The target is a DUF2188 domain-containing protein from Chitinophagaceae, or possibly one domain of it. Its site combines a helix with neighbouring strands and loops.

Target sequence: MRSAGRPPVSPVQLKNGFYIEVCDKGTKKGMKIWNATEKAMQDAARLYEGYKTVLILGEYKEGSFAKETGSRR

Starting antibody Fv: VH: QVQLVQSGAEVRKPGASTKVSCKASGYTVTNYDDHWVRQAPGQGLEWMGIILSLSGKTTYAQKLQGRVTMTRDTSTSTVYMELSSLRSEDTAVYYCARLVFIHTDEPEIFEYWGQGTLVTVSS VL: QSVLTQPSSVSGTPGQRVTISCSGSSSKFGNYIVNWYQQLPGTAPKLLIYGNSYRASGVPDRFSGSKSGTSASLAISGLQSEDEADYYCAANYTSTNVWVFGGGTKLTVL

Predicted starting complex, target first:
């Protein structure tokens, strides 16, 4: 049952899986796209590449991402 | 299925403005970009600009900077293109096009076009 | 001032394979995403190819796109009379949201 004393909600309510984030070019705010496998994640990244800014977030597991994110590399 | 229905044909005098509407129907999607493209009689396609779905930011063709404005009304699912200081060379069919990004297990891109709106600029 | 150059016309006979080229400047074209469009007389354009080489839904597999170096290509195999149309490439500069169309190619069948 959800608490009645609602704080700011957690920043992310993501299911486990593999994510990319797609943003309008020149913006920071994006939409995360879930994928069941790393291969599907890479396929999705290729599809959006060039139309949007694509960030490979990697695997989300137990509340966090294990792989590199954002502009690194 | 998505349909884009544009406003009717217009006749304008040089120096006036025109505002073409493009109403989307069919289903709710949050990740799409809207383009405007025009085609003068007997000529090729000319890209005019884009409205980005997530931010609402606009980018216009350099040739049209200062004369074109594109807006979106999400409550009516309608996008608009306004072109001012019309000249005879602005006579064209004006198309809206929507590029839709699908977020399923097999990501896919679709593009839908309106039927076109003839804008004639004459004295 | 970016220009995408297409041949003004190409022709072929039914059953043949034809290609339509789309050329950009060498320094920028490698960073473009290319779409291809078909326009039948009196109708709105229709997306054939997106992302350089992905076929749009409902487009027969005899249509294919490729991109290499400073050029992109649309190939139509098994040419049919209904393929007679104008064809446009369009490119999106990957660092911006700017699109540009090629001048268009009239395909004549037979």
């Amino acid at each position: 049952m959800r608490s009645a004393g609602r704080p700011p909600v957690s920043p992310v309510q993501l299911k486990n899986g593999f994510y990319i984030e797609v943003c309008d070019k020149g913006t920071k705010k994006g939409m995360k796209i879930w994928n069941a496998t790393e291969k599907a994640m890479q396929d999705a990244a290729r599809l959006y590449e060039g139309y949007k800014t694509v960030l490979i977030l990697g695997e989300y597991k137990e509340g966090s991402f294990a792989k590199e994110t954002g502009s690194r590399r | 299925q998505v349909q884009l229905v544009q406003s009717g044909a217009e006749v304008r005098k040089p120096g006036a403005s025109t505002k073409v509407s493009c109403k989307a129907s069919g289903y709710t999607v949050t990740n799409y970009d809207d383009h405007w493209v025009r085609q003068a009689p007997g000529q090729g396609l000319e890209w005019m600009g884009i409205i980005l779905s997530l931010s609402g930011k606009t980018t216009y063709a350099q040739k049209l900077q200062g004369r074109v404005t594109m807006t979106r009304d999400t409550s009516t699912s309608t996008v608009y293109m306004e072109l001012s200081s019309l000249r005879s060379e602005d006579t064209a069919v004006y198309y809206c096009a929507r590029l839709v990004f699908i977020h399923t297990d097999e990501p896919e891109i679709f593009e839908y076009w309106g039927q076109g709106t003839l804008v004639t600029v004459s004295s | 001032q970016s220009v995408l150059t297409q041949p003004s016309s190409v022709s072929g006979t039914p059953g043949q394979r034809v290609t339509i080229s789309c050329s950009g400047s060498s320094s920028k074209f490698g960073n473009y995403i290319v779409n291809w469009y078909q326009q039948l007389p009196g109708t709105a354009p229709k997306l054939l190819i997106y992302g350089n080489s992905y076929r749009a839904s409902g487009v027969p597999d005899r249509f294919s796109g490729s991109k290499s170096g400073t050029s992109a290509s649309l190939a139509i195999s098994g040419l049919q009379s209904e393929d007679e149309a104008d064809y446009y490439c369009a490119a999106n500069y990957t660092s911006t949201n700017v699109w540009v169309f090629g001048g268009g190619t009239k395909l004549t069948v037979l």

Every structure and every effect on binding described here is computed, not measured. Numbering runs sequentially along each chain. Antibody residues are marked heavy or light, and unmarked residues belong to the target.

Initially, CDR-H3 and the light chain cover Leu47, Tyr48 and Tyr51 on the helix. CDR-H2 meets Asp24, CDR-L3 meets Lys25, and heavy Asp33 forms a salt bridge with Lys52.

## Variant 1

The mutations are heavy Leu52→Val/heavy Asp105→Lys/light Ile33→Leu. The leucine rests against Asp24 and the isoleucine against Gly50 and Tyr51, while the aspartate has no stable contact. Computed binding goes down sharply, and the starting design stays. No reliable pose emerges, so contacts cannot explain the loss.

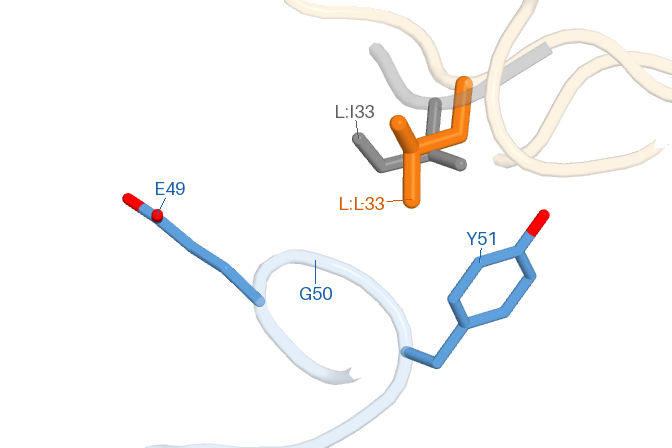
Light Ile33→Leu near Glu49, Gly50 and Tyr51, with the old side chain gray, the new one orange and target residues blue. In every panel, a dashed line is a polar contact in that particular model; a bond that most other predictions lack is treated as absent in the text.

## Variant 2

Heavy Leu54→Gly/heavy Ile102→Glu/light Tyr50→Ser replaces a leucine against Cys23 and Asp24, an isoleucine without steady contacts and a framework tyrosine against Leu47. Computed binding goes down. Heavy Gly54 loses both the packing and a backbone hydrogen bond to Asp24, while the glutamate and serine only graze the helix. Removing two large packing side chains is the likely cost.

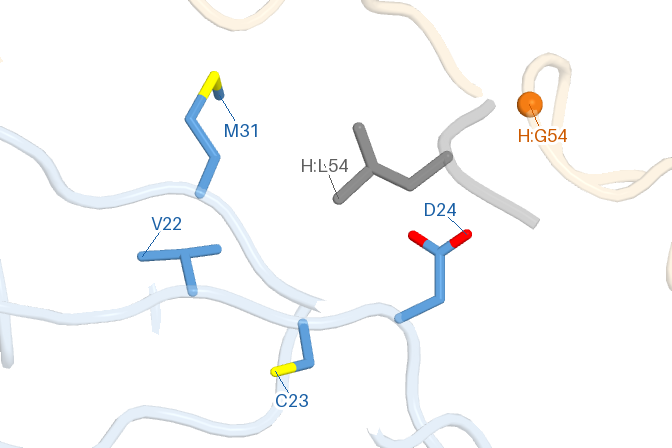
Heavy Leu54→Gly beside Val22, Cys23, Asp24 and Met31.

## Variant 3

Next comes heavy Thr30→Val/heavy His103→Tyr/light Gly51→Tyr. The threonine has no regular partner, the histidine touches Ile33 and hydrogen-bonds to Tyr48, and the glycine makes a backbone hydrogen bond to Tyr51. Here computed binding goes down. Heavy Tyr103 lies against Met31, Ile33 and Tyr48, and light Tyr51 against Glu49 and Gly50. Both hydrogen bonds disappear, and the added bulk apparently fails to compensate.

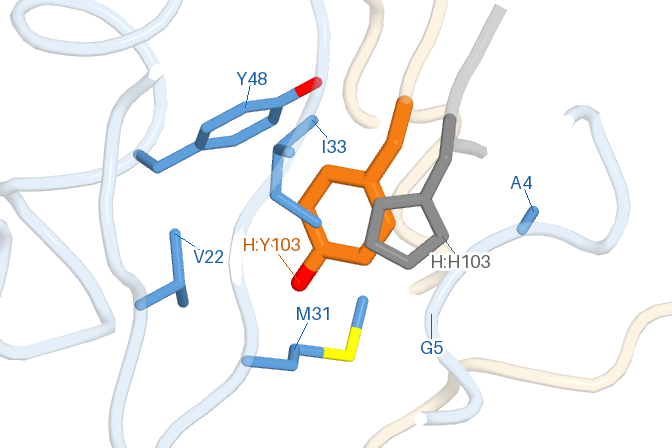
Heavy His103→Tyr among Met31, Ile33 and Tyr48.

## Variant 4

Heavy Phe101→Tyr/heavy Glu111→Met alters CDR-H3, where the phenylalanine contacts Tyr48, Tyr51 and Lys52 and the glutamate has no lasting contact. Computed binding goes up, making this the best design so far. Heavy Tyr101 keeps the same partners, and heavy Met111 gains none. A hydroxyl may suit these partly polar surroundings, but the contacts do not settle which mutation helps.

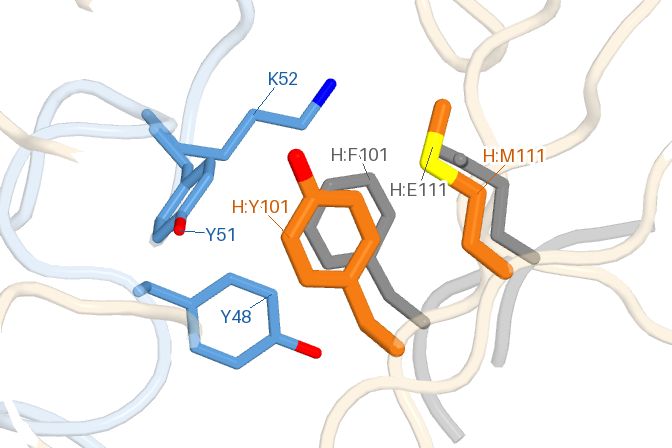
Heavy Phe101→Tyr/heavy Glu111→Met with Tyr48, Tyr51 and Lys52.

## Variant 5

In heavy Asn31→Tyr/light Gly51→Phe, the outgoing asparagine touches Met31 and hydrogen-bonds to Tyr48, and the glycine bonds to Tyr51. Computed binding goes down steeply. The pose shifts, with heavy Tyr31 against Val22 and Ile33, light Phe51 against Leu47 and Tyr51, and heavy Leu54 parted from Asp24. The rings probably fit only by displacing the antibody.

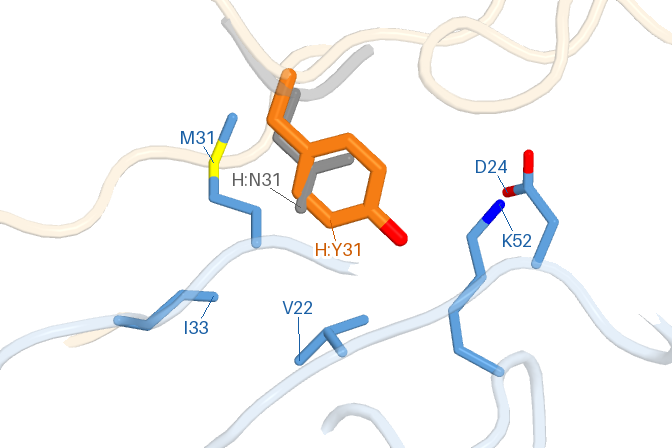
Heavy Asn31→Tyr near Val22, Met31 and Ile33, with the old binder overlaid on the new pose.

## Variant 6

This variant carries heavy Thr30→Met/heavy Leu52→Gly/light Asn92→Gln. The threonine lacks a steady partner, the leucine touches Asp24, and the asparagine hydrogen-bonds to Lys25. Computed binding goes up, and all three mutations are carried forward. Heavy Met30 reaches Met31, light Gln92 keeps the Lys25 bond, and heavy Asn31 and heavy Tyr32 gain hydrogen bonds to Lys52. Heavy Gly52 scarcely meets the target and may give neighbouring loops room to settle.

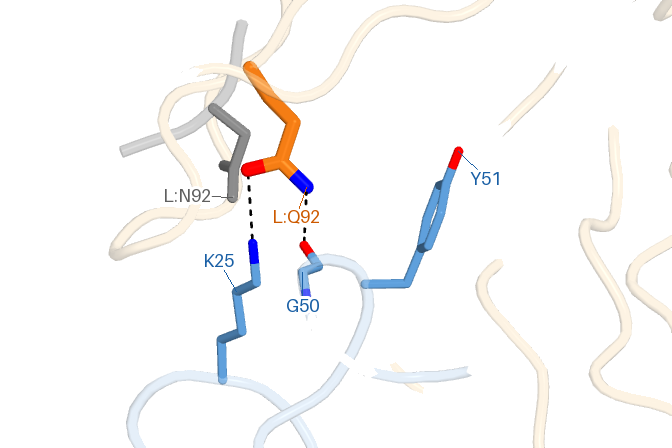
Light Asn92→Gln beside Lys25, Gly50 and Tyr51.

## Variant 7

Heavy Leu54→Pro/heavy Gly56→Leu/light Trp99→His changes a leucine spanning Val22, Cys23, Asp24 and Met31, a glycine skimming Asp24 and a tryptophan against Tyr51. With these, computed binding goes down. Heavy Pro54 retains only Met31, and light His99 has no stable contact. Proline's missing backbone NH may explain the lost Asp24 hydrogen bond, and histidine seems too small to reach Tyr51.

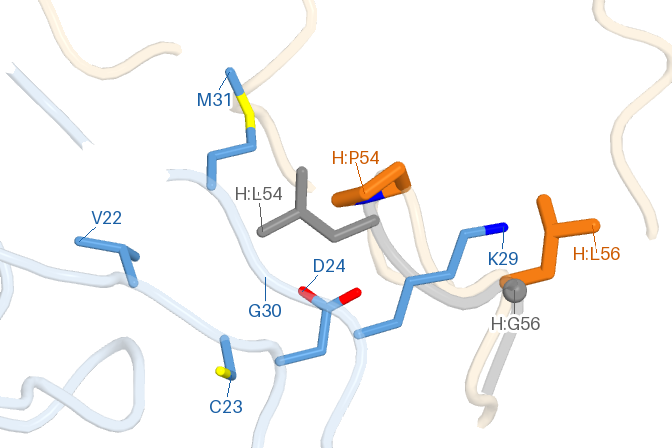
Heavy Leu54→Pro/heavy Gly56→Leu near Cys23, Asp24 and Met31.

## Variant 8

The mutations are heavy Ile109→Val/light Gly51→Thr/light Ser95→Phe. The isoleucine and glycine both engage Tyr51, and the serine brushes Lys25. Computed binding goes far down. In a shifted pose, heavy Val109 meets Leu47 instead, light Thr51 loses the backbone bond to Tyr51, and light Phe95 adds little. A disturbed fit around Tyr51 is the likely cause.

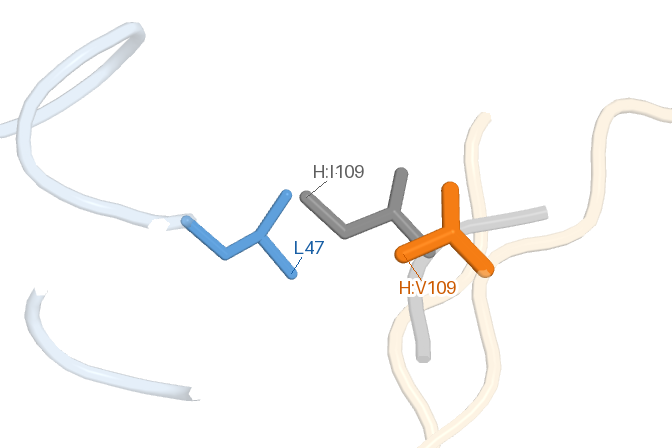
Heavy Ile109→Val beside Leu47, with the old binder overlaid on the new pose.

## Variant 9

Heavy Glu106→Lys/heavy Pro107→Leu/light Ile33→Thr replaces a glutamate without stable contacts, a proline on Leu47 and an isoleucine on Gly50 and Tyr51. Computed binding goes up, and this becomes the best design so far. Heavy Leu107 covers Leu47 and Tyr48, light Thr33 keeps its predecessor's partners, and heavy Lys106 stays unengaged. The smaller, polar threonine may suit the helix end, though its contribution is not isolated.

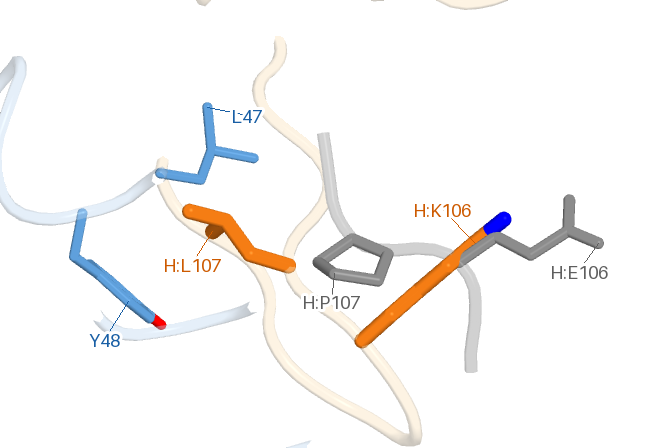
Heavy Pro107→Leu/heavy Glu106→Lys with Leu47 and Tyr48.

## Variant 10

Next is heavy His103→Pro/heavy Leu107→Val/light Asn97→Asp. The histidine hydrogen-bonds to Asn35 and Tyr48, the leucine covers Leu47 and Tyr48, and the asparagine touches Lys25. Computed binding goes down heavily. No dependable pose is available to interpret, although proline cannot reproduce histidine's side-chain bonds and may distort CDR-H3.

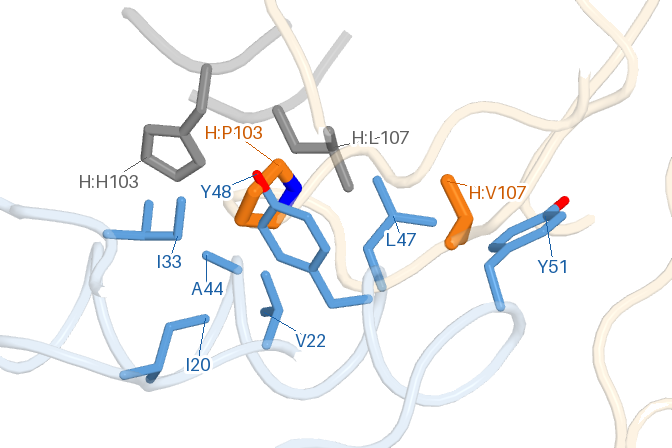
Heavy His103→Pro/heavy Leu107→Val near Ile33, Leu47 and Tyr48, with the variant overlaid on the earlier pose.

## Variant 11

Heavy Tyr101→Phe/heavy His103→Asn/light Thr33→Ile restores two starting residues beside Tyr51 and replaces the histidine that contacts Ile33, Asn35 and Tyr48. The combination sends computed binding down. Both restored residues pack against Tyr51. Heavy Asn103 still bonds to Tyr48 but loses the packing there and the Asn35 bond. That loss, the reversions, or both could be responsible.

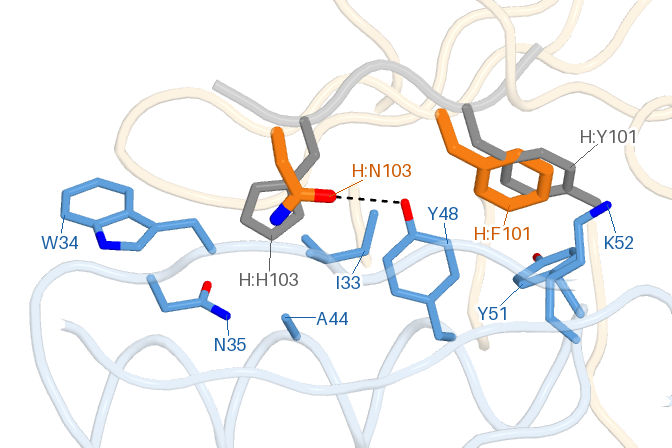
Heavy His103→Asn/heavy Tyr101→Phe among Ile33, Asn35, Tyr48 and Tyr51.

## Variant 12

Heavy Leu107→Pro/light Val34→Ile/light Thr94→Pro changes the leucine on Leu47 and Tyr48, a valine without steady contacts and a threonine with a backbone hydrogen bond to Lys25. Computed binding is essentially unchanged, and the mutations are not kept. Heavy Pro107 covers Ala44, Leu47 and Tyr48, while light Pro94 loses the bond. Proline appears an adequate substitute for the leucine, although opposing effects may cancel.

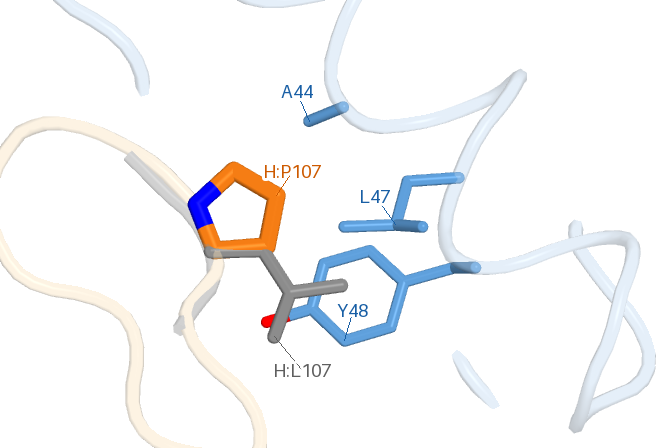
Heavy Leu107→Pro beside Ala44, Leu47 and Tyr48.

## Variant 13

In heavy Asn31→Tyr/light Thr94→Gln, the original asparagine touches Met31 and hydrogen-bonds to Lys52, and the threonine bonds to Lys25. Computed binding goes down. Light Gln94 preserves the backbone bond. Heavy Tyr31 contacts Val22, Met31, Tyr48 and Lys52, but neither it nor heavy Tyr32 bonds to Lys52, and heavy Leu54 loses packing on Cys23 and Asp24. As in variant 5, the ring seems to disturb its neighbours.

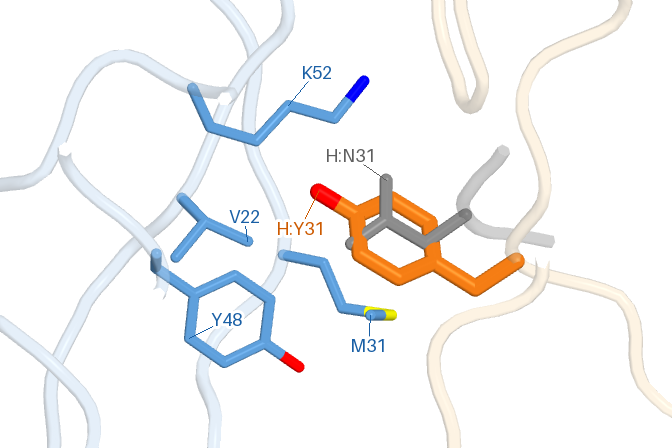
Heavy Asn31→Tyr among Val22, Met31, Tyr48 and Lys52.

## Variant 14

This variant introduces heavy Tyr32→Gly/heavy Asp33→Glu/light Trp99→Ser. The tyrosine and aspartate hold Lys52 by a backbone hydrogen bond and a salt bridge, and the tryptophan lies against Tyr51. Computed binding goes down markedly. Heavy Glu33 keeps the bridge, but heavy Gly32 loses the bond. Light Ser99 hardly reaches Tyr51, and light Thr33 and light Asn35 stop packing there, suggesting that the removed aromatics support surrounding contacts.

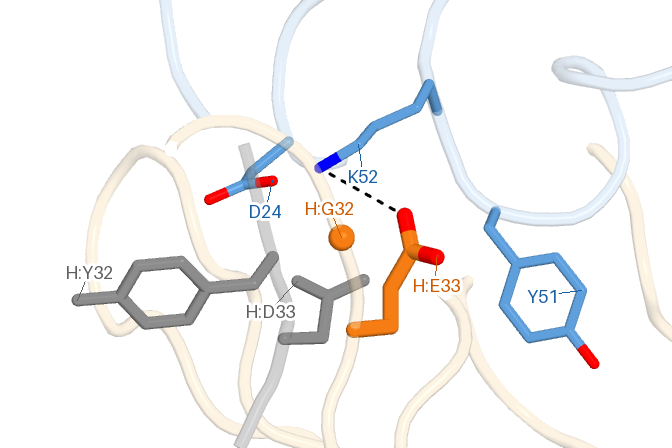
Heavy Asp33→Glu/heavy Tyr32→Gly near Asp24, Tyr51 and Lys52.

## Variant 15

Heavy Gly52→Arg/light Thr33→Leu/light Tyr54→Met replaces a glycine grazing Asp24, a threonine on Gly50 and Tyr51 and a tyrosine on Leu47. Computed binding goes down by a wide margin. Heavy Arg52 touches Asp24 without a salt bridge, light Leu33 keeps the same partners, and light Met54 leaves Leu47. Crowding near Asp24 and lost helix packing are plausible causes.

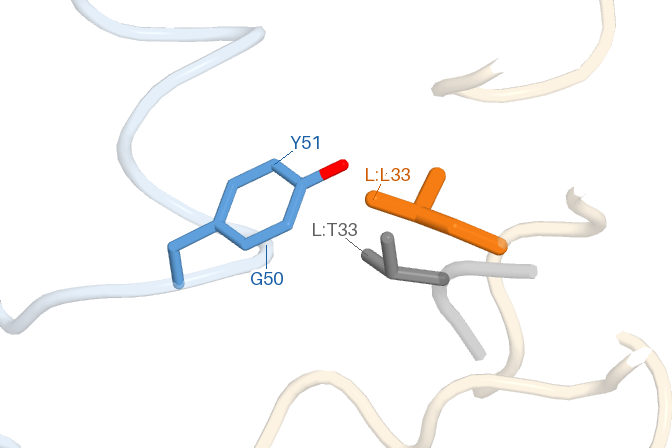
Light Thr33→Leu beside Gly50 and Tyr51.

## Variant 16

Heavy Gly52→Glu/heavy Leu54→Gln/heavy Leu107→Phe alters the glycine near Asp24, the leucine on Cys23, Asp24 and Met31, and the leucine on Leu47 and Tyr48. Computed binding goes down sharply. Heavy Glu52 reaches Lys25 but puts negative charge beside Asp24, heavy Gln54 loses Cys23 and Met31, and heavy Phe107 keeps both partners. Repulsion and reduced hydrophobic contact probably contribute.

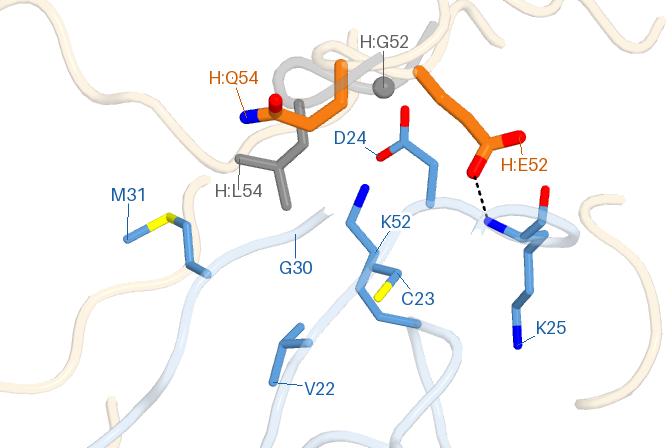
Heavy Leu54→Gln/heavy Gly52→Glu near Cys23, Asp24, Lys25 and Met31.

## Resulting design

Variant 9 is the best overall, with computed binding far above that of the starting design. It combines the mutations of variants 4, 6 and 9.

Final sequence: VH: QVQLVQSGAEVRKPGASTKVSCKASGYTVMNYDDHWVRQAPGQGLEWMGIIGSLSGKTTYAQKLQGRVTMTRDTSTSTVYMELSSLRSEDTAVYYCARLVYIHTDKLEIFMYWGQGTLVTVSS VL: QSVLTQPSSVSGTPGQRVTISCSGSSSKFGNYTVNWYQQLPGTAPKLLIYGNSYRASGVPDRFSGSKSGTSASLAISGLQSEDEADYYCAAQYTSTNVWVFGGGTKLTVL

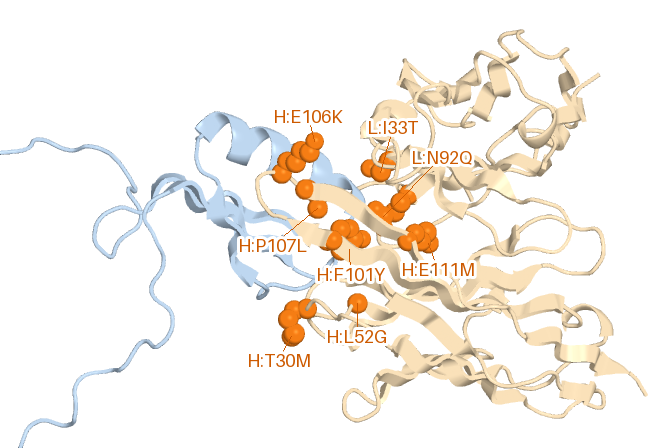
The final complex, with the target pale blue, the binder pale orange and side chains that differ from the start as orange spheres.

## What the predictions favor

Because mutations come in groups, preferences at single positions are inferences. The predictions favor enclosing Tyr51 with hydrophobic and aromatic side chains: heavy Leu99, heavy Tyr101, heavy Ile109 and light Trp99. Smaller residues complete the enclosure, namely light Thr33, light Asn35 and light Gly51. Leu47 suits light Tyr50, light Tyr54 and leucine or perhaps proline at heavy 107, while heavy His103 combines ring packing with hydrogen bonds to Asn35 and Tyr48.

On the target's loops, the predictions favor heavy Asn31, heavy Tyr32 and heavy Asp33 as polar partners for Lys52, with CDR-L3 resting against Lys25. Around Asp24 they favor compact heavy Gly52, hydrophobic heavy Leu54 and hydrogen-bonding heavy Ser55. They disfavor tyrosine at heavy 31, larger residues at light 51, long charged side chains at heavy 52, and giving up heavy Leu54, heavy His103 or light Trp99.